A nanobody against an Acinetobacter DUF2187 protein

A glutamate stood out on the binding surface of the DUF2187 domain-containing protein from Acinetobacter, a negative charge among leucines, threonines and aromatic rings. A series of nanobody variants was compared against this surface. All structures and outcomes were computed predictions, and none was measured.

Target sequence: MELESTEDFLIGDTVVLDTAVLSATLKPFEGIYNVLEVYENTVCVLIELGTLTLNKKFVRHATVAELHAKRRLTEAEHAVAEVS

Starting nanobody: EVQLVESGGGVVQPGGSLRLSCAASGFTIGRRVTYWYRQAAGIERELIASIGRDGSPDYVDSVKGRFTISRDNSENTMYLQMNSLRAEDTGLYYCAKELDIVIDDDFRARPELYWGQGTLVTVSS

Predicted complex (target, then binder):
């Protein structure tokens, strides 16, 4: 497959934090982040004050809509972007 | 577990040289910003050199041209080559890793800031 894979992460990938389970800790991280390191079960992303390391299950690739908006979008926001 | 262990300090005459080592475990040194700091008696710990994630070194003016920061990724170790040492270089030398925020599976944030124990450099005649 020549397309960017969503099964795994590569250094330099653009990602968002997937906060399907709300947490006060993750709520402020609404941006698009770049992957800095990839470990077996975790990924490290670059943030303004340093780095952020968390389980891969809480991270996903940014969508085209999110890249345009420059932030994580909710499911409802994605639905509006597709209609537009 | 992140650990940083400094070694290589000692007593040296002015104009002499020392090479400090910072052995890292629990993270990949070649993919993080890491630092050398020093602390003279009665003075706050000061940053003296850093090596960026891309390997780019940076130095404060007082050590430029005399100190060289480097790393060996196969040994997971950072170095500080100190040449033309002066009495004012005397102090306890520390290595440090850049701040990392670790989010656990319960969504609790833990800031991780690690220092080594330090290695003493004494420059005296």
């Amino acid at each position: 497959m020549e397309l960017e894979s969503t099964e795994d992460f590569l250094i330099g990938d653009t990602v968002v934090l997937d906060t399907a389970v709300l947490s006060a800790t993750l709520k402020p991280f609404e941006g698009i982040y770049n992957v800095l390191e990839v470990y077996e079960n975790t990924v490290c992303v670059l943030i303004e004050l340093g780095t952020l390391t968390l389980n891969k299950k809480f991270v996903r690739h940014a969508t085209v809509a999110e890249l345009h908006a420059k932030r994580r979008l909710t499911e409802a926001e994605h639905a509006v972007a597709e209609v537009s | 577990e992140v650990q940083l262990v400094e070694s290589g300090g000692g007593v040296v005459q002015p104009g002499g040289s020392l090479r400090l080592s910072c052995a890292a475990s629990g993270f990949t040194i070649g993919r993080r910003v890491t630092y050398w700091y020093r602390q003279a008696a009665g003075i706050e710990r000061e940053l003296i050199a850093s090596i960026g994630r891309d390997g780019s070194p940076d130095y404060v003016d007082s050590v430029k041209g005399r100190f060289t920061i480097s790393r060996d990724n196969s040994e997971n170790t950072m170095y500080l080559q100190m040449n033309s040492l002066r009495a004012e270089d005397t102090g306890l030398y520390y290595c440090a890793k850049e701040l990392d925020i670790v989010i656990d599976d319960d969504f609790r944030a833990r800031p991780e800031l690690y220092w080594g124990q330090g290695t003493l450099v004494t420059v005296s005649s």

Numbering ran sequentially along each chain, without an antibody scheme. The glutamate, target Glu37, initially formed salt bridges with Arg31 and Arg32 in the binder's first loop, CDR1, while Arg53 in CDR2 rested on target Leu36. In CDR3, the backbone of Leu99, Ile101 and Ile103 paired with the target strand at Thr51 and Thr53.

The first trial changed phenylalanine 107 to glycine and alanine 109 to isoleucine, both in CDR3. Once these were introduced, the nanobody became a tighter predicted binder. The ring had lain against target Ser23, Leu26 and Phe58, and glycine kept only the backbone hydrogen bond to target Thr25. Ile109 packed against that threonine, which alanine had merely grazed. Elsewhere, binder Asp100 and Ile103 lost their packing with target Thr51 and Leu26, respectively. The larger side chain at 109, or a more flexible loop, may have outweighed these losses. Both changes were carried forward in the current lead.

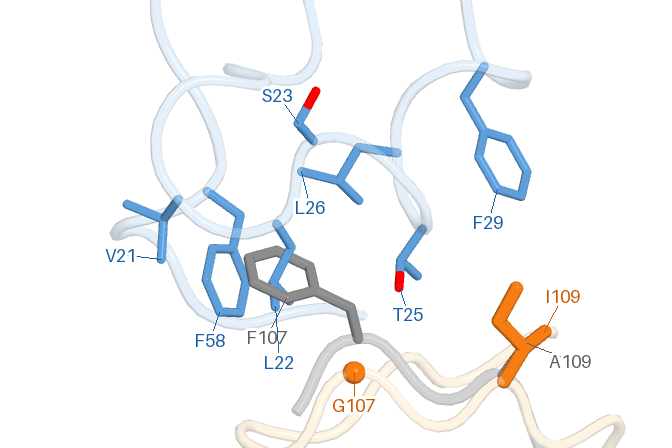
Phenylalanine 107 to glycine and alanine 109 to isoleucine near target Thr25, Leu26 and Phe58, with old side chains gray, new ones orange and target residues blue. In every panel, a dashed line is a polar contact in that particular model; only those that persist from model to model count as bonds in the text.

The second trial changed phenylalanine 27 to threonine and arginine 31 to histidine in CDR1. Predicted binding trailed far behind that of the current lead, and the variant could not be placed reliably on the target. In the lead, Phe27 had no steady target contact, and Arg31 only brushed target Ile11, Leu36 and Glu37. These contacts explained little, although an aromatic residue at 27 often supports the loop from within.

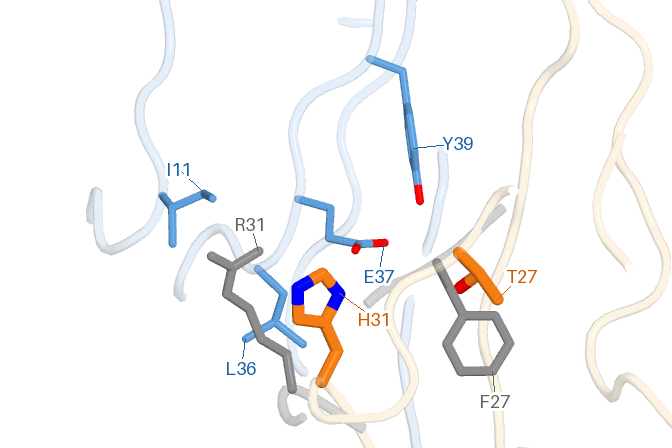
Phenylalanine 27 to threonine and arginine 31 to histidine, overlaid on the earlier pose near target Ile11, Leu36 and Glu37.

In the third trial, threonine 28 went to valine and valine 102 to tyrosine. With these in place, modelled binding was weaker than for the current lead. Thr28 in CDR1 had hydrogen-bonded to target Glu37, whereas valine, similar in shape but lacking a hydroxyl, hardly met it. In CDR3, tyrosine turned a faint contact with target Thr53 into packing. The lost hydrogen bond was a plausible cause, though neither change was tested alone.

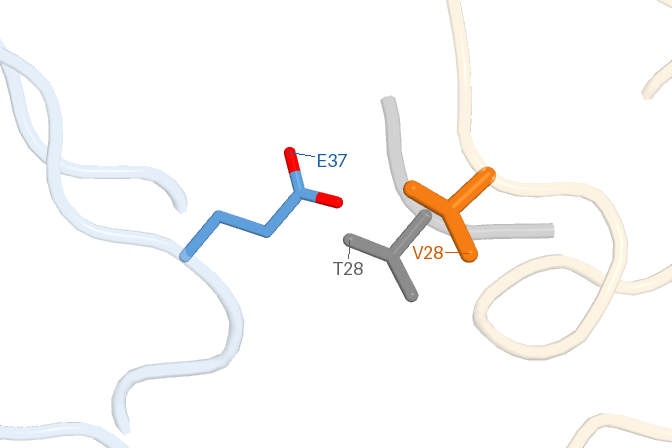
Threonine 28 to valine beside target Glu37.

The fourth trial changed glycine 26 to tryptophan and threonine 28 to serine. The nanobody became neither a tighter nor a weaker binder in the prediction, and the current lead stayed. Serine preserved the hydrogen bond to target Glu37, while tryptophan only skimmed target Tyr39 from a CDR1 position that had lacked steady contact. Set beside the valine variant, this suggested that the hydroxyl at 28 mattered more than the methyl group.

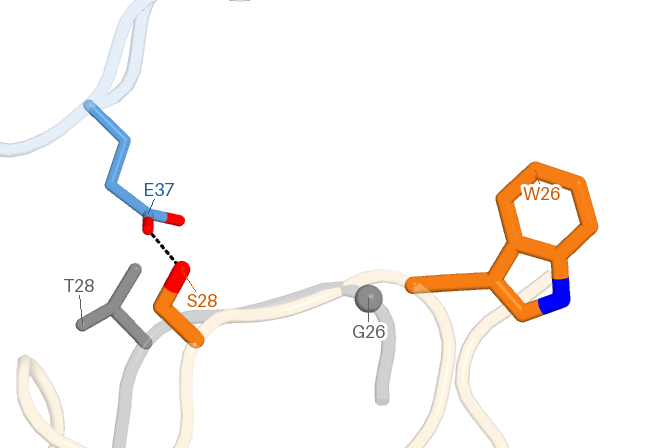
Glycine 26 to tryptophan and threonine 28 to serine, shown with target Glu37.

The fifth trial changed arginine 53 to aspartate and isoleucine 101 to leucine. Computed binding fell well short of the current lead's, with no dependable bound arrangement. In the lead, Arg53 lay against target Leu46, and Ile101 packed against target Ile47 and Leu52 from within the paired strand. Aspartate shortened the first side chain and reversed its charge, while leucine moved the branch point of the second. Either could have spoiled the fit.

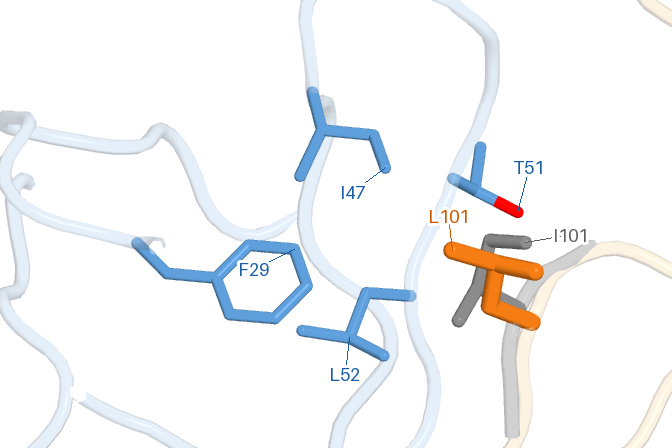
Isoleucine 101 to leucine near target Phe29, Ile47 and Leu52.

The sixth trial changed arginine 32 to glycine and arginine 53 to asparagine. With both in place, binding was predicted to be much weaker than for the current lead, and the binder's position was uncertain. Arg32 had formed a salt bridge with target Glu37 and leaned on target Thr51. Glycine could supply neither interaction, and asparagine lacked the long aliphatic stem that probably suited target Leu46.

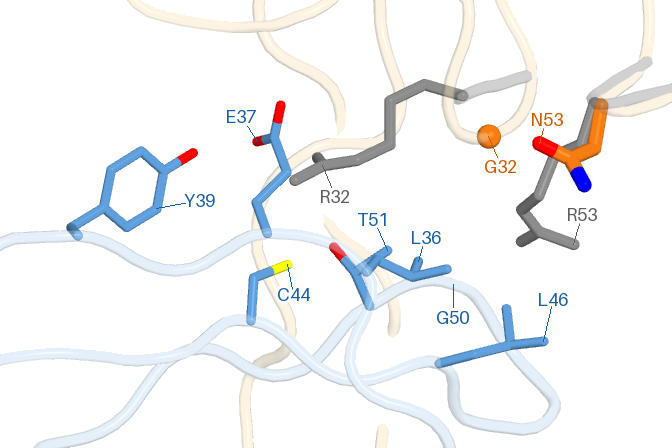
Arginine 32 to glycine and arginine 53 to asparagine, overlaid on the earlier pose near target Glu37, Leu46 and Thr51.

The seventh trial changed both phenylalanine 27 and isoleucine 101 to leucine. The nanobody became a far weaker predicted binder, without a settled placement. Both positions stayed hydrophobic, so shape seemed to matter. Leucine favors an extended backbone less than isoleucine does, and at 101 it might have disturbed pairing with target Thr51 and Thr53. Removing the ring at 27, which had no lasting target contact, might instead have unsettled CDR1.

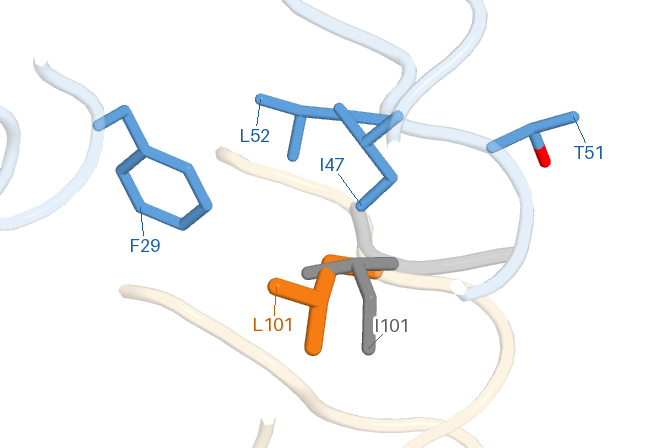
Isoleucine 101 to leucine beside target Ile47, Thr51 and Leu52.

In the eighth trial, arginine 32 went to leucine and isoleucine 101 to alanine. Modelled binding lagged far behind that of the current lead, and no trustworthy complex emerged. Leucine offered no polar partner for target Glu37, and alanine was probably too short to cover target Ile47 and Leu52. Two separate parts of the interface may thus have suffered together.

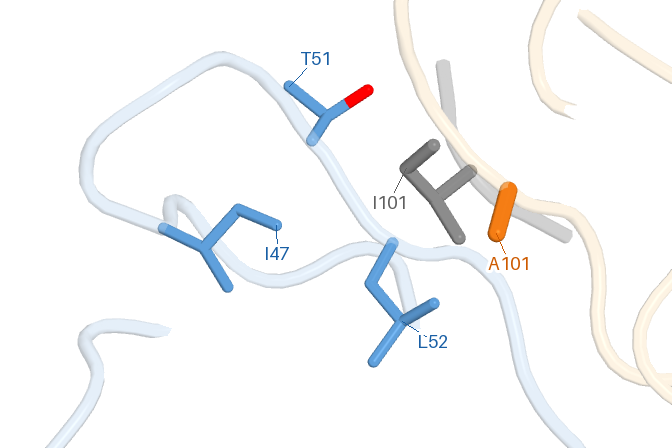
Isoleucine 101 to alanine near target Ile47, Thr51 and Leu52.

The ninth trial changed glycine 26 to arginine and isoleucine 101 to phenylalanine. With these in place, expected binding was about the same as for the current lead, which was retained. Arg26 made only glancing contact with target Tyr39. Phe101 kept the backbone pairing and the packing against target Ile47 but lost that against Leu52. Meanwhile, binder Asp100 settled against target Thr51, and binder Ile109 against target Phe29, perhaps in compensation. Isoleucine's branching was therefore not indispensable at 101.

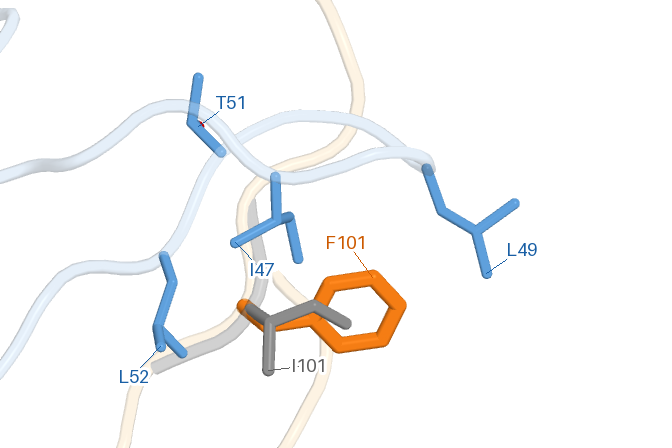
Isoleucine 101 to phenylalanine near target Ile47, Leu49 and Leu52.

The tenth trial changed arginine 32 to tyrosine and isoleucine 103 to threonine. Once these were introduced, the nanobody became a much weaker binder in the prediction, with no clear orientation on the target. Ile103 had nestled among target Thr25, Phe29, Leu52 and Leu54, a largely nonpolar patch likely to suit a hydroxyl poorly. Tyrosine gave up the salt bridge to target Glu37 and may have been too bulky to substitute a hydrogen bond.

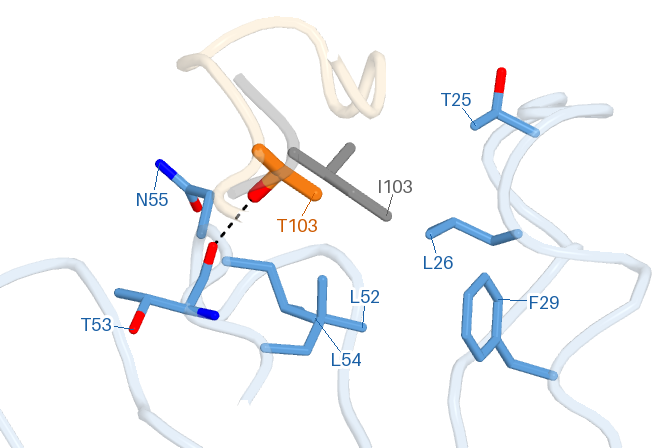
Isoleucine 103 to threonine among target Thr25, Phe29, Leu52 and Leu54.

The eleventh trial changed arginine 31 to glycine and arginine 53 to tyrosine. Predicted binding trailed the current lead's by a wide margin, leaving the new contacts undefined. The light touch of Arg31 around target Leu36 and the packing of Arg53 against target Leu46 hardly accounted for so large a drop. Losing positive charge against an acidic target may have contributed.

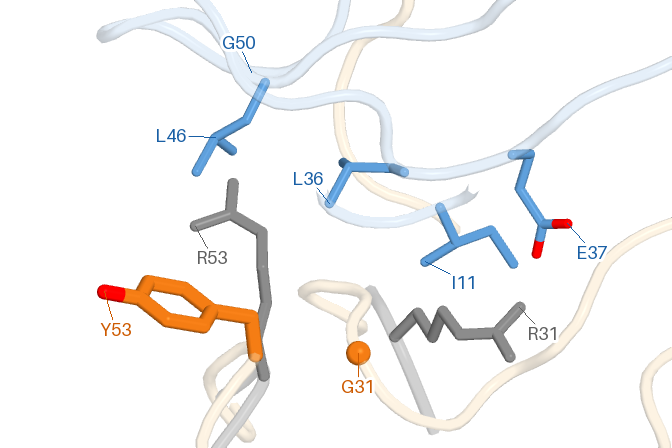
Arginine 31 to glycine and arginine 53 to tyrosine near target Leu36, Glu37 and Leu46.

The twelfth trial changed glutamate 98 to methionine and aspartate 100 to phenylalanine in CDR3. With both in place, computed binding was far weaker than for the current lead, and the complex was poorly defined. Glu98 had only grazed target Gly50 and Thr51, but Asp100 had hydrogen-bonded to target Thr51 and Thr53. A phenyl ring could not replace those bonds and was probably a poor match for this polar face of the strand.

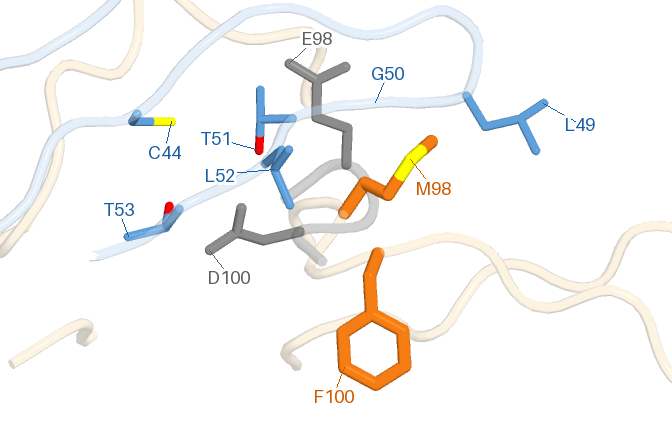
Glutamate 98 to methionine and aspartate 100 to phenylalanine, overlaid on the earlier pose near target Gly50, Thr51 and Thr53.

In the thirteenth trial, phenylalanine 27 went to tryptophan and aspartate 100 to serine. The nanobody became a far weaker predicted binder and could not be positioned with confidence. Serine was probably too short to bridge target Thr51 and Thr53 as aspartate had. Phe27 lacked a steady target contact, yet every variant replacing it fared badly, which hinted at a structural role, although a second change was always present.

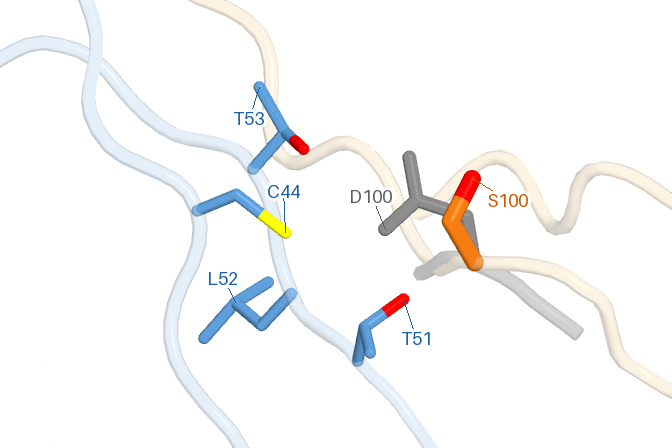
Aspartate 100 to serine beside target Thr51 and Thr53.

The fourteenth trial changed arginine 32 to leucine and aspartate 104 to tryptophan. Modelled binding fell far below that of the current lead, with no reliable geometry. Leucine again removed the salt bridge to target Glu37. Asp104 in CDR3 had scarcely reached target Leu22 and Phe58, and a large ring there either failed to compensate or added strain of its own.

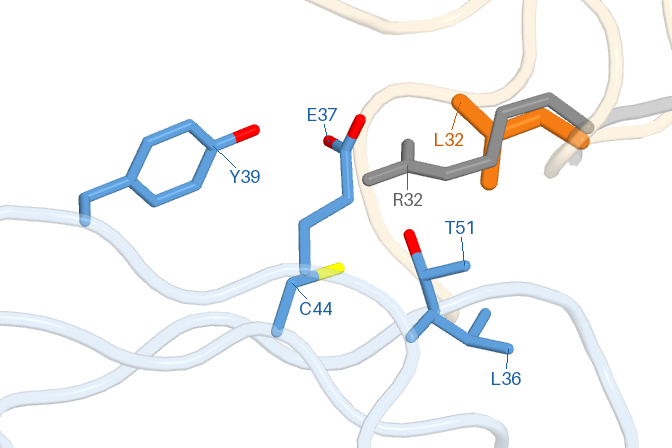
Arginine 32 to leucine, overlaid on the earlier pose near target Glu37, Tyr39 and Thr51.

The fifteenth trial changed aspartate 100 to serine and isoleucine 103 to glycine. With these in place, predicted binding was weaker than for the current lead. Serine kept the hydrogen bond to target Thr51 but lost that to Thr53. Glycine preserved the backbone pairing while giving up all of isoleucine's packing. Binder Asp105 gained a backbone hydrogen bond to target Lys57, and binder Thr28 lost its bond to target Glu37. The surviving strand pairing may have limited the damage, and this milder result suggested that Ser100 alone did not explain the thirteenth trial.

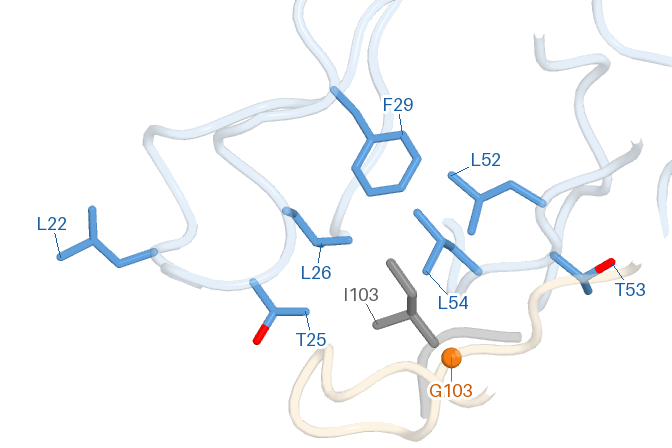
Isoleucine 103 to glycine among target Thr25, Phe29, Leu52 and Leu54.

The sixteenth trial changed arginine 32 to histidine and proline 57 to threonine. Once these were introduced, the nanobody became a far tighter predicted binder and took over as the current lead. In place of arginine's salt bridge and its contact with target Thr51, histidine both hydrogen-bonded to target Glu37 and packed against it. Binder Ile103 also regained its packing with target Leu26. A compact polar ring may have fitted the glutamate better than a long, flexible cation. Position 57 in CDR2 had no steady target contact before or after, but an indirect benefit from removing proline could not be excluded.

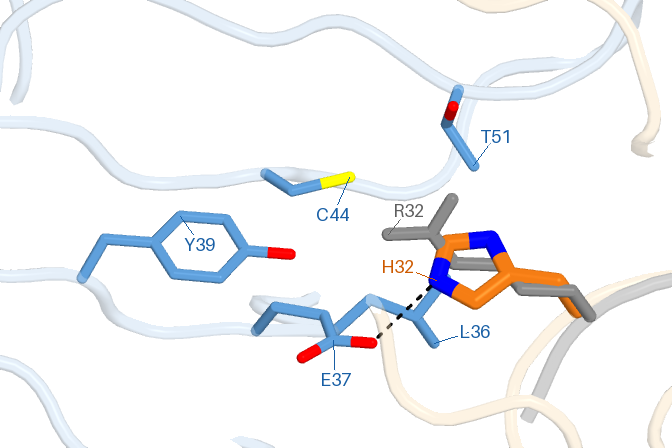
Arginine 32 to histidine near target Glu37, Tyr39 and Thr51.

This variant was the best overall, with predicted binding far above that of the start. It carried His32, Thr57, Gly107 and Ile109. In its confidently modelled interface, the binder also made backbone hydrogen bonds from Gly26 to target Tyr39 and from Thr28 to target Glu37.

Final nanobody: EVQLVESGGGVVQPGGSLRLSCAASGFTIGRHVTYWYRQAAGIERELIASIGRDGSTDYVDSVKGRFTISRDNSENTMYLQMNSLRAEDTGLYYCAKELDIVIDDDGRIRPELYWGQGTLVTVSS

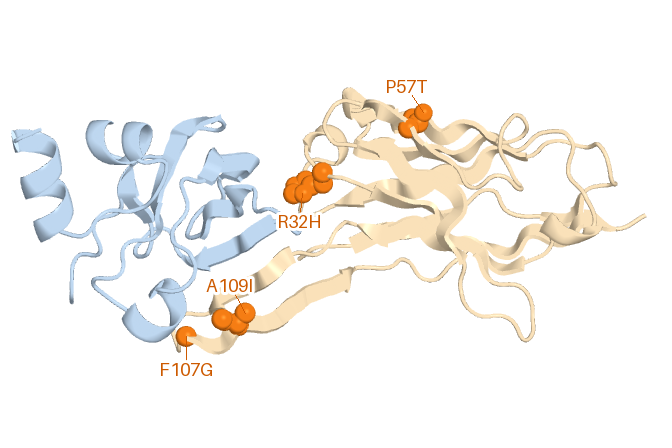
The final complex, with the target pale blue, the binder pale orange and side chains that differ from the start as orange spheres.

The predictions favored a CDR3 that paired its backbone with target Thr51 and Thr53 and matched both faces of that strand. On the polar face, binder Asp100 hydrogen-bonded to the threonines. On the nonpolar face, isoleucine or phenylalanine at 101 covered target Ile47, and binder Ile103 filled the patch around target Leu26, Phe29, Leu52 and Leu54. Binder Gly107 and Ile109 together suited the helix at target Thr25. Target Glu37 was best served by a hydroxyl at binder position 28 and histidine at 32, with Arg31 lying against target Ile11 and Leu36, and Arg53 against target Leu46.

Because the changes came in pairs, the cautions remained provisional. The predictions disfavored binders that replaced Phe27, Arg31, Arg53 or Asp100, lost the hydroxyl at 28, or carried glycine, leucine or tyrosine at 32. They likewise argued against leucine or alanine at 101 and a small or polar residue at 103.